Swapping side chains in a minibinder against a plasmid stabilization protein

The surface this binder covers is mostly a stretch of beta strands, where aromatic and aliphatic side chains lie among arginines and a histidine, with a helix and a loop alongside. It belongs to a plasmid stabilization protein from Nocardioidaceae. Every structure and every effect on binding described here is a computed prediction, not a measurement.

Target sequence: MTYQVVWADEALQSAEAYVDDDPIGLIQVFDTVDTLTETPRDVGAYAWGKDRYRLRVGRYRIIYVVEERRVTVAVIHLGRRSI

Starting binder sequence: MKISKEDLEKAYKLLEYSREVAKNNPENKEEIDKYAKQMEELIEKAKKGGDVKKIIKKLNELTDEVADLPPSDALGEAVFSFLELRSIILKSQQ

Co-folded model of the target and the binder:
Amino acid sequence: MTYQVVWADEALQSAEAYVDDDPIGLIQVFDTVDTLTETPRDVGAYAWGKDRYRLRVGRYRIIYVVEERRVTVAVIHLGRRSI
Amino acid sequence: MKISKEDLEKAYKLLEYSREVAKNNPENKEEIDKYAKQMEELIEKAKKGGDVKKIIKKLNELTDEVADLPPSDALGEAVFSFLELRSIILKSQQ
Repeated sequence: MTYQVVWADEALQSAEAYVDDDPIGLIQVFDTVDTLTETPRDVGAYAWGKDRYRLRVGRYRIIYVVEERRVTVAVIHLGRRSI
Repeated sequence: MKISKEDLEKAYKLLEYSREVAKNNPENKEEIDKYAKQMEELIEKAKKGGDVKKIIKKLNELTDEVADLPPSDALGEAVFSFLELRSIILKSQQ
């Protein structure tokens, strides 16, 4: 079963801002998020309850929700650890 | 920026919920209470017509800090309440 990935507007705006300054890191983020279409409950993600997840990709933190009825992974927040 | 009466009531109920989560989870209480206070301050600025761009920037920074905390079920409940509060504040700028 293949899930659709949908980005909330705020999360997508963050990705666009980060790509300007760290395009390689954002490629890794997008590649990892793409794997969620086949494996929405990523083994490296921390589960907050049954449908809420946090996934770390390098310095990035992705908060997403798996909506089973809609067969959708909704990315609701993309943040970045300050170094 | 203007928050409707209904959205403001919802925002304060979400803050109340996050403080109840803190009360019931002593090991996370200080962190959850700290972030709930910061979210409340941002809601108050939004009510008074503060600088929308600054408010959104602070909301995103706060959300990034909370999302990076060591995970627990209590922090997860608080994080999602804060994300819903952020959505209410973002909606109010439309």

The 94-residue minibinder meets the target with its third and fourth helices and the loop between them. Each step makes one swap in the running best, initially the starting binder, and is judged against it.

Q: What does T63V do in the binder's third helix?

A: Predicted affinity increases greatly, and this design becomes the running best. Like the threonine before it, Val63 rests against the target's His77. Trading a hydroxyl for a methyl keeps the shape and probably suits a spot covered by that ring. Nearby, binder residues Asn60, Ala67 and Asp68 gain close contact with the target's His77, Arg61 and Arg81, respectively.

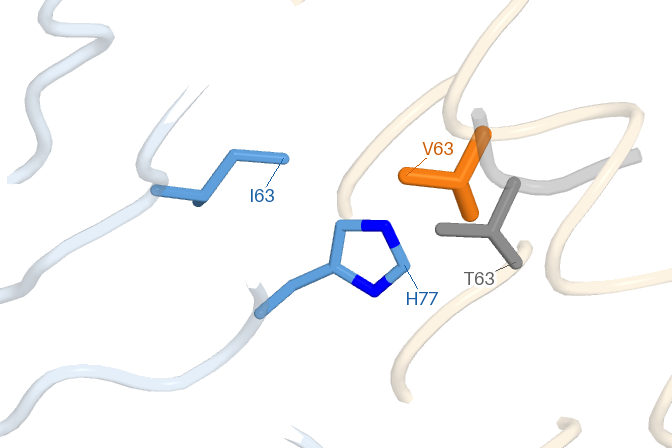
T63V beside target Ile63 and His77, with the old side chain gray, the new one orange and target residues blue. Throughout, dashed lines are the polar contacts of just the one model drawn; the description keeps to bonds found in a majority of the models.

Q: How does F80M, in the fourth helix, fare?

A: It is expected to reduce affinity, so the running best keeps Phe80. The ring touches the target's Trp48, Arg52, Ile63 and Val65, whereas methionine here reaches only Arg52 and Ile76. In this design, the slimmer chain seems to cover the hydrophobic patch less well.

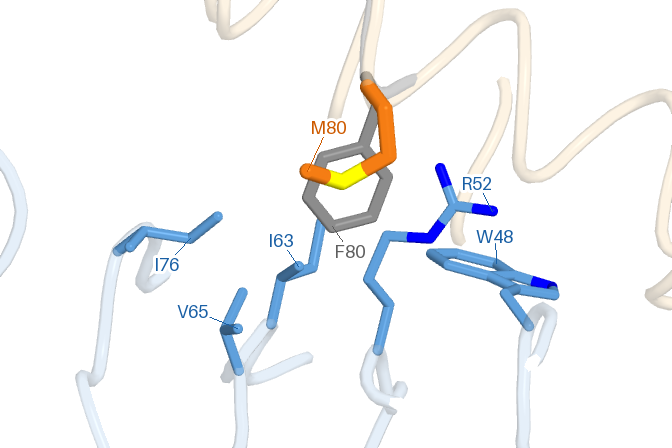
F80M with target Trp48, Arg52, Ile63, Val65 and Ile76.

Q: What about L83R, a turn farther along?

A: Computed binding goes down sharply, and the swap is dropped. The binder's Leu83 nestles against the target's Ile63, Ile76 and His77, but with arginine the binder cannot be placed reliably. A likely cause is the cost of burying a charge on this largely nonpolar surface.

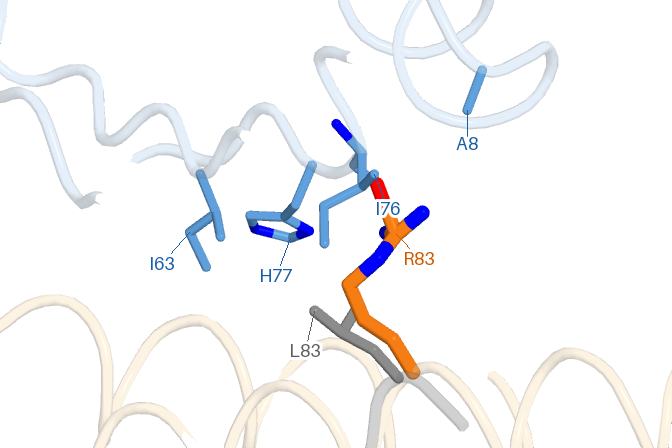
L83R with target Ala8, Ile63, Ile76 and His77.

Q: What follows from V79I in the same helix?

A: The swap is expected to enhance affinity, and it joins T63V in the running best. Both side chains lean on the target's Trp48, and the larger isoleucine may fill the space beside it better. Elsewhere, the binder's Asp64 comes into contact with the target's Arg80.

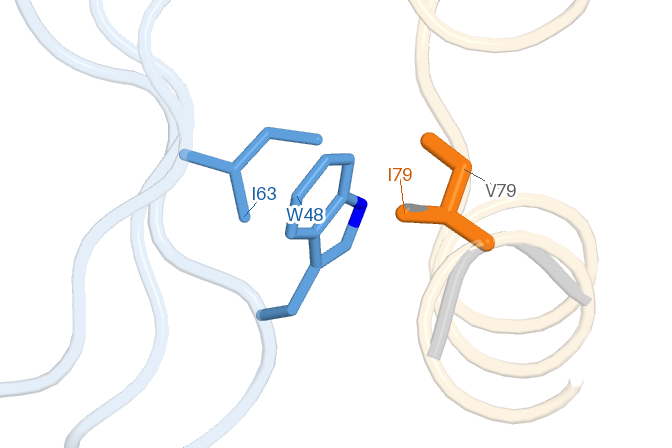
V79I near target Trp48 and Ile63.

Q: How does the design respond to E65D in the third helix?

A: Predicted affinity decreases, so the binder keeps Glu65. Glutamate only grazes the target's Arg81, and the shorter aspartate has no lasting contact. Binder Asp64 also parts from target Arg80. Since the charge is unchanged, shorter reach or aspartate's poorer fit to a helix may be responsible.

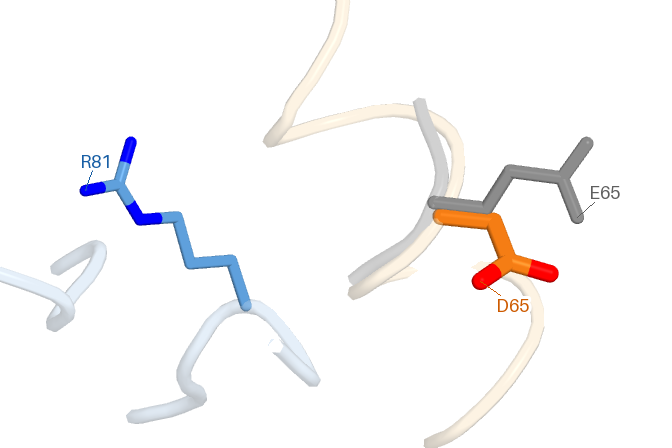
E65D with target Arg81.

Q: What happens with R86K in the fourth helix?

A: This variant is expected to be a weaker binder and is set aside. The binder's Arg86 lies against the target's Glu10 and hydrogen bonds to His77 and the backbone of Ile76. Lysine forms a salt bridge with Glu10 but gives up those hydrogen bonds, suggesting that arginine's branched tip matters beyond its charge.

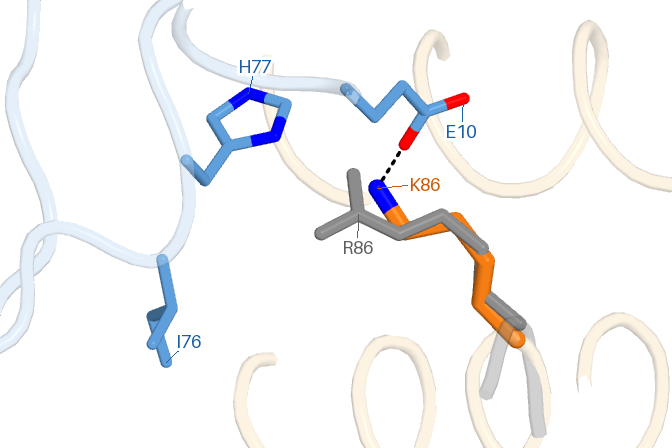
R86K among target Glu10, Ile76 and His77.

Q: What is the effect of A67M, near the end of the third helix?

A: Predicted affinity falls steeply, and alanine stays. The binder's Ala67 touches the target's Arg61 and makes a backbone hydrogen bond with Arg54. Methionine reaches target Ile63 as well as Arg61, but the hydrogen bond disappears, perhaps because the added bulk holds the backbone away.

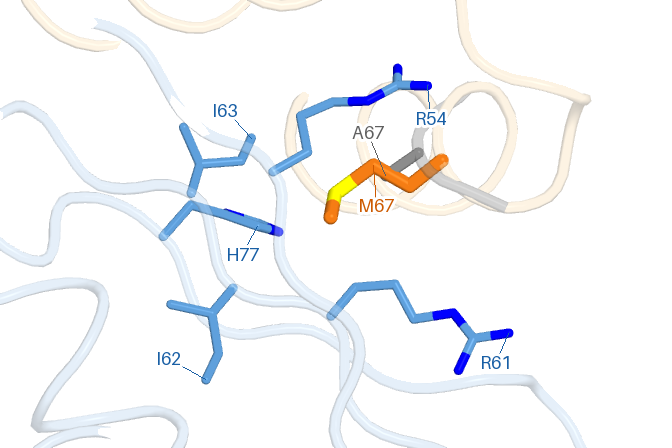
A67M with target Arg54, Arg61, Ile63 and His77.

Q: And L69Q, in the binder's connecting loop?

A: Computed binding is about the same, and the running best stands. Leucine merely brushes the target's Arg54, while Gln69 makes a backbone hydrogen bond with it. Such a bond needs no particular side chain, which may explain the tolerance. The contact between binder Asp64 and target Arg80 is lost without evident cost.

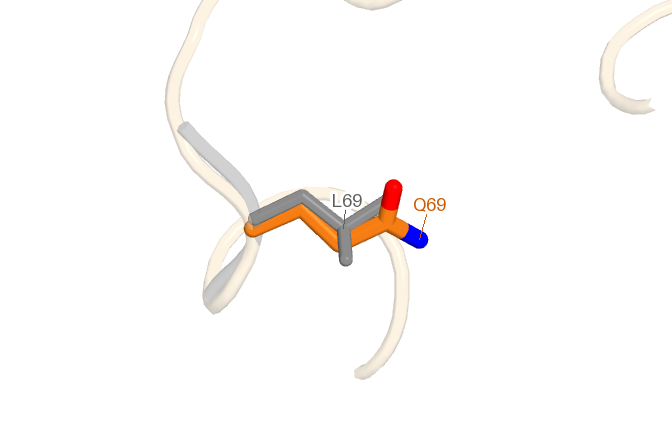
L69Q, with no target residue close enough to be drawn.

Q: Where does N60D, in the third helix, leave the design?

A: It scores far below the running best in predicted affinity and is discarded. The binder's Asn60 sits against the target's His77, which aspartate hardly reaches. Binder Arg86 also loses its hydrogen bonds to target Ile76 and His77 and forms a salt bridge with Glu10. A new negative charge near that glutamate plausibly upsets the local polar network.

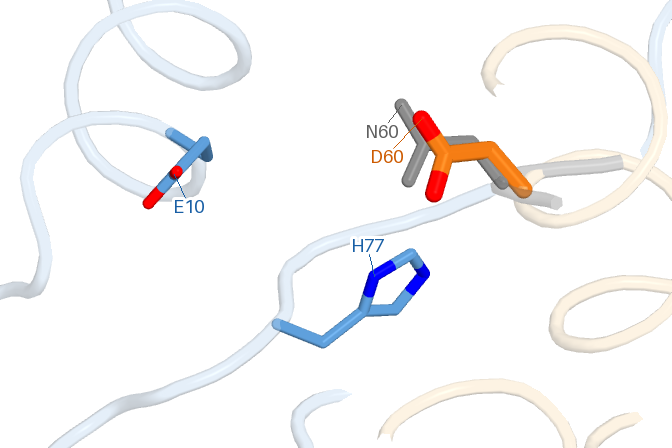
N60D beside target Glu10 and His77.

Q: What does E65S do in the third helix?

A: Computed binding goes down, and glutamate is retained. Serine loses the faint touch on the target's Arg81, and binder Asp64 leaves target Arg80. Like aspartate, serine is shorter than glutamate and less inclined to form a helix, so the same explanations may apply.

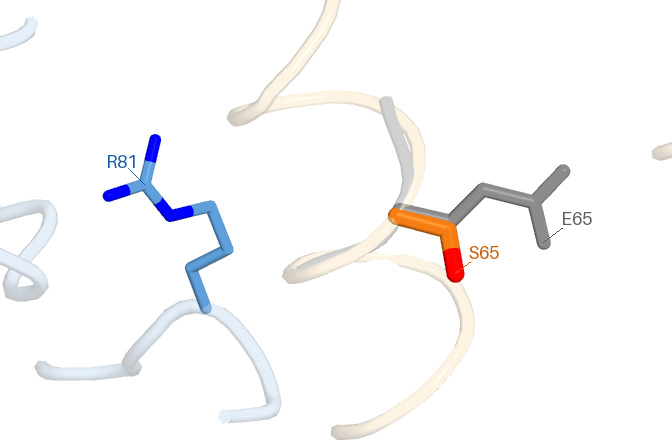
E65S with target Arg81.

Q: How does P71Y in the loop turn out?

A: It is expected to reduce affinity greatly, so the binder keeps Pro71. Both residues lie against the target's Tyr46 and Arg54, so these contacts do not explain the drop. Farther off, binder Asp64 and Phe80 lose touch with target Arg80 and Val65, respectively. Proline's rigidity may help set the position of both helices.

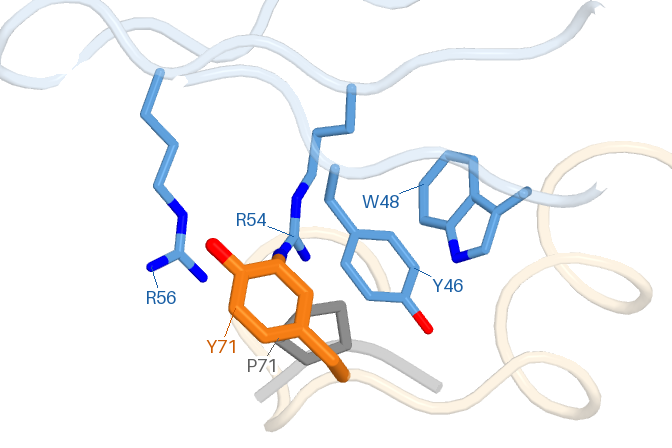
P71Y with target Tyr46, Trp48, Arg54 and Arg56.

Q: What comes of E65P in the third helix?

A: The result is expected to be a much weaker binder and is not kept. Proline lacks glutamate's light contact with the target's Arg81, and its neighbors rearrange: binder Val66 meets target Trp48 and Arg54, while binder Ser72 loses its backbone hydrogen bond with Trp48. Proline cannot donate a helical hydrogen bond and probably distorts this turn.

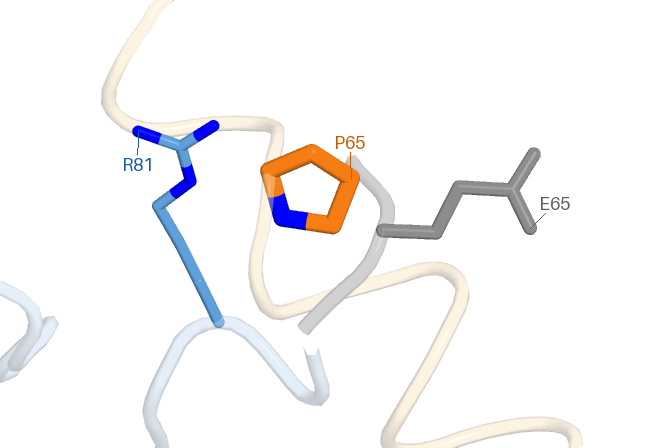
E65P with target Arg81.

Q: What about S72T in the loop?

A: Predicted affinity is essentially unchanged, and serine stays. Either residue makes a backbone hydrogen bond with the target's Trp48, so the extra methyl appears to matter little. A new hydrogen bond from binder Asp73 to target Tyr46 brings no clear benefit.

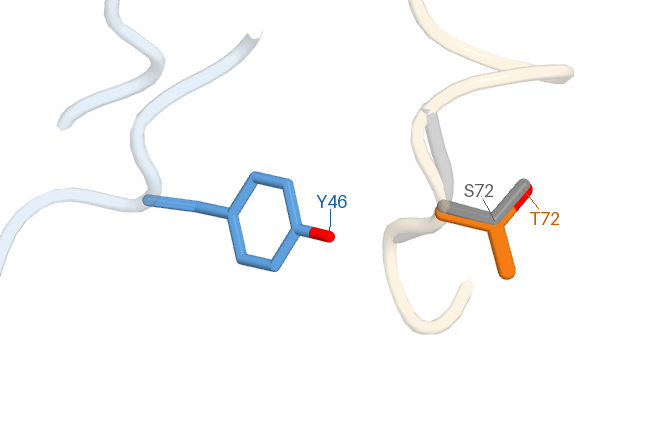
S72T near target Tyr46.

Q: How does K34L, in the second helix, compare?

A: It is about level with the running best in computed binding and is not carried forward. Neither lysine nor leucine has a stable contact with the target, which fits the lack of effect.

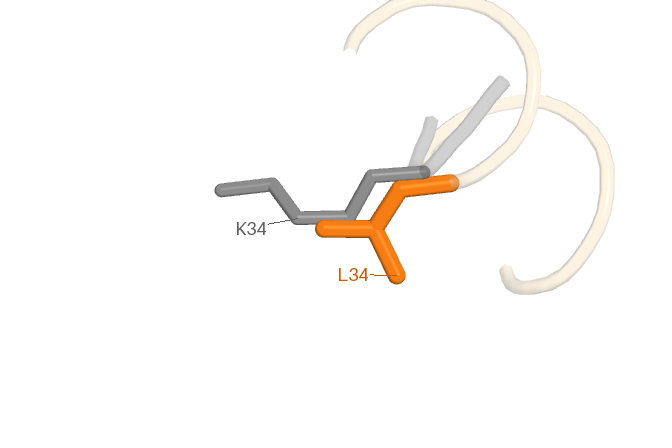
K34L, with no target residue within drawing range.

Q: What does A67W bring to the third helix?

A: A large decrease in predicted affinity rules it out. Tryptophan spreads over the target's Arg54, Arg56, Arg61 and Ile63, but alanine's backbone hydrogen bond with Arg54 is gone, as is the salt bridge from binder Asp68 to target Arg61. As with methionine, wider contact seems a poor trade for close polar pairing.

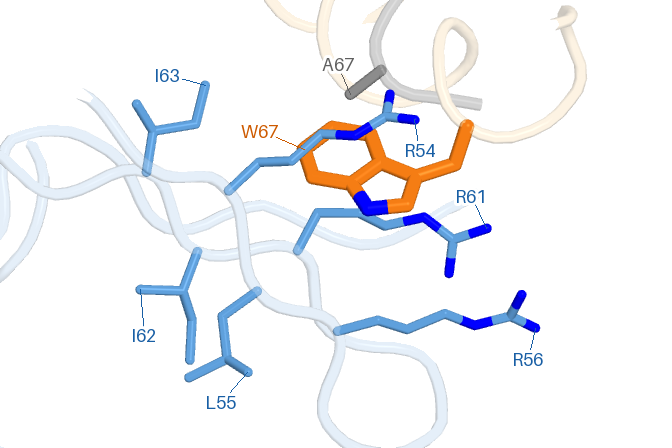
A67W, with the old binder laid onto the new pose, beside target Arg54, Arg56, Arg61 and Ile63.

Q: And A67G at the same position?

A: Computed binding goes down, leaving alanine in place. Glycine preserves the backbone hydrogen bond with the target's Arg54 but loses contact with Arg61, and binder Asp68 no longer rests on target Arg81. Alanine's methyl apparently supplies useful contact and helix stability without crowding.

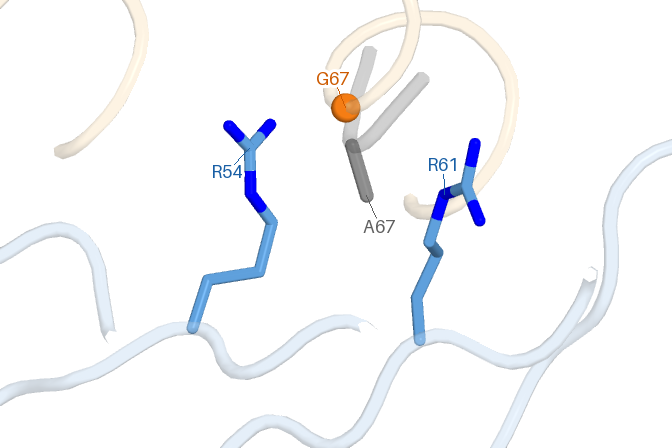
A67G with target Arg54 and Arg61.

Q: What does F80M do in the current running best?

A: Predicted affinity increases, and the swap is carried forward. Phenylalanine touches the target's Trp48, Arg52, Ile63, Val65 and Ile76, of which methionine keeps Trp48, Arg52 and Ile76. New hydrogen bonds link binder Ala67 to target Arg61 and binder Asp73 to target Tyr46, while binder Ser72 and Ile79 let go of Trp48. The earlier F80M variant differs only in having valine at binder position 79, so the neighboring isoleucine probably lets methionine and the loop settle differently.

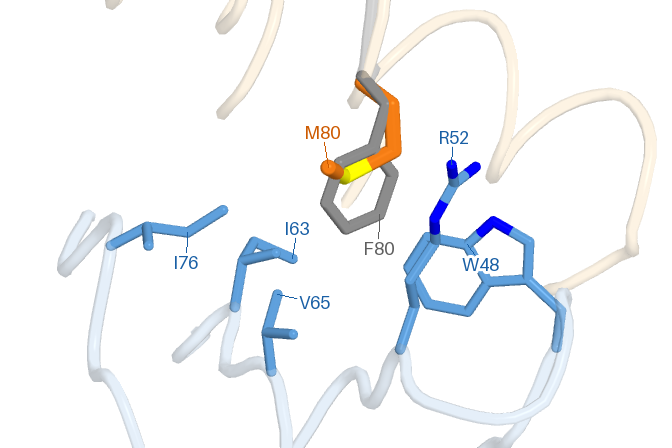
F80M amid target Trp48, Arg52, Ile63, Val65 and Ile76.

The best design overall carries T63V, V79I and F80M, and is expected to be a much stronger binder than the starting design, with a confidently modelled interface.

Final binder sequence: MKISKEDLEKAYKLLEYSREVAKNNPENKEEIDKYAKQMEELIEKAKKGGDVKKIIKKLNELVDEVADLPPSDALGEAIMSFLELRSIILKSQQ

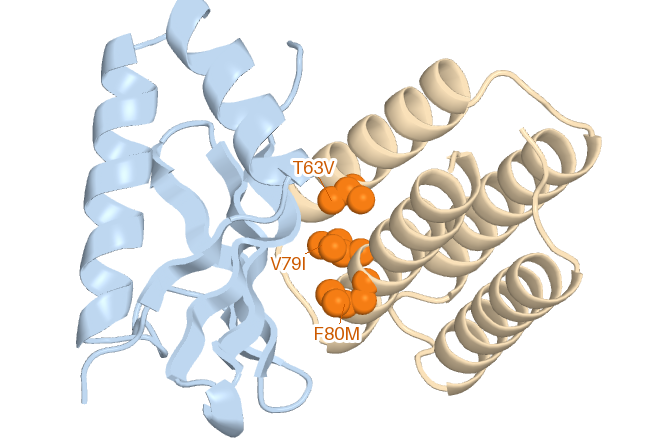
The final complex, with the target pale blue, the binder pale orange and the side chains changed by T63V, V79I and F80M as orange spheres.

For this target, the predictions favor a nonpolar center: binder Val63 against target His77, and binder Ile79, Met80 and Leu83 across the patch formed by target Trp48, Ile63 and Ile76. Binder positions 79 and 80 are best chosen together, since methionine is favored over phenylalanine beside isoleucine but not beside valine.

Around that center, they favor the binder's Arg86 for hydrogen bonds to target Ile76 and His77, with a neutral Asn60 nearby on the binder. They also favor a small Ala67 facing target Arg54 and Arg61, a helix-friendly Glu65 and a rigid Pro71. The binder's acidic Asp68 and Glu77 pair with target arginines, though neither is varied here, and positions 34, 69 and 72 tolerate the swaps tried. The predictions argue against arginine at binder position 83, aspartate at 60, lysine at 86, tyrosine at 71, poor helix formers at 65, and either bulk or glycine at 67.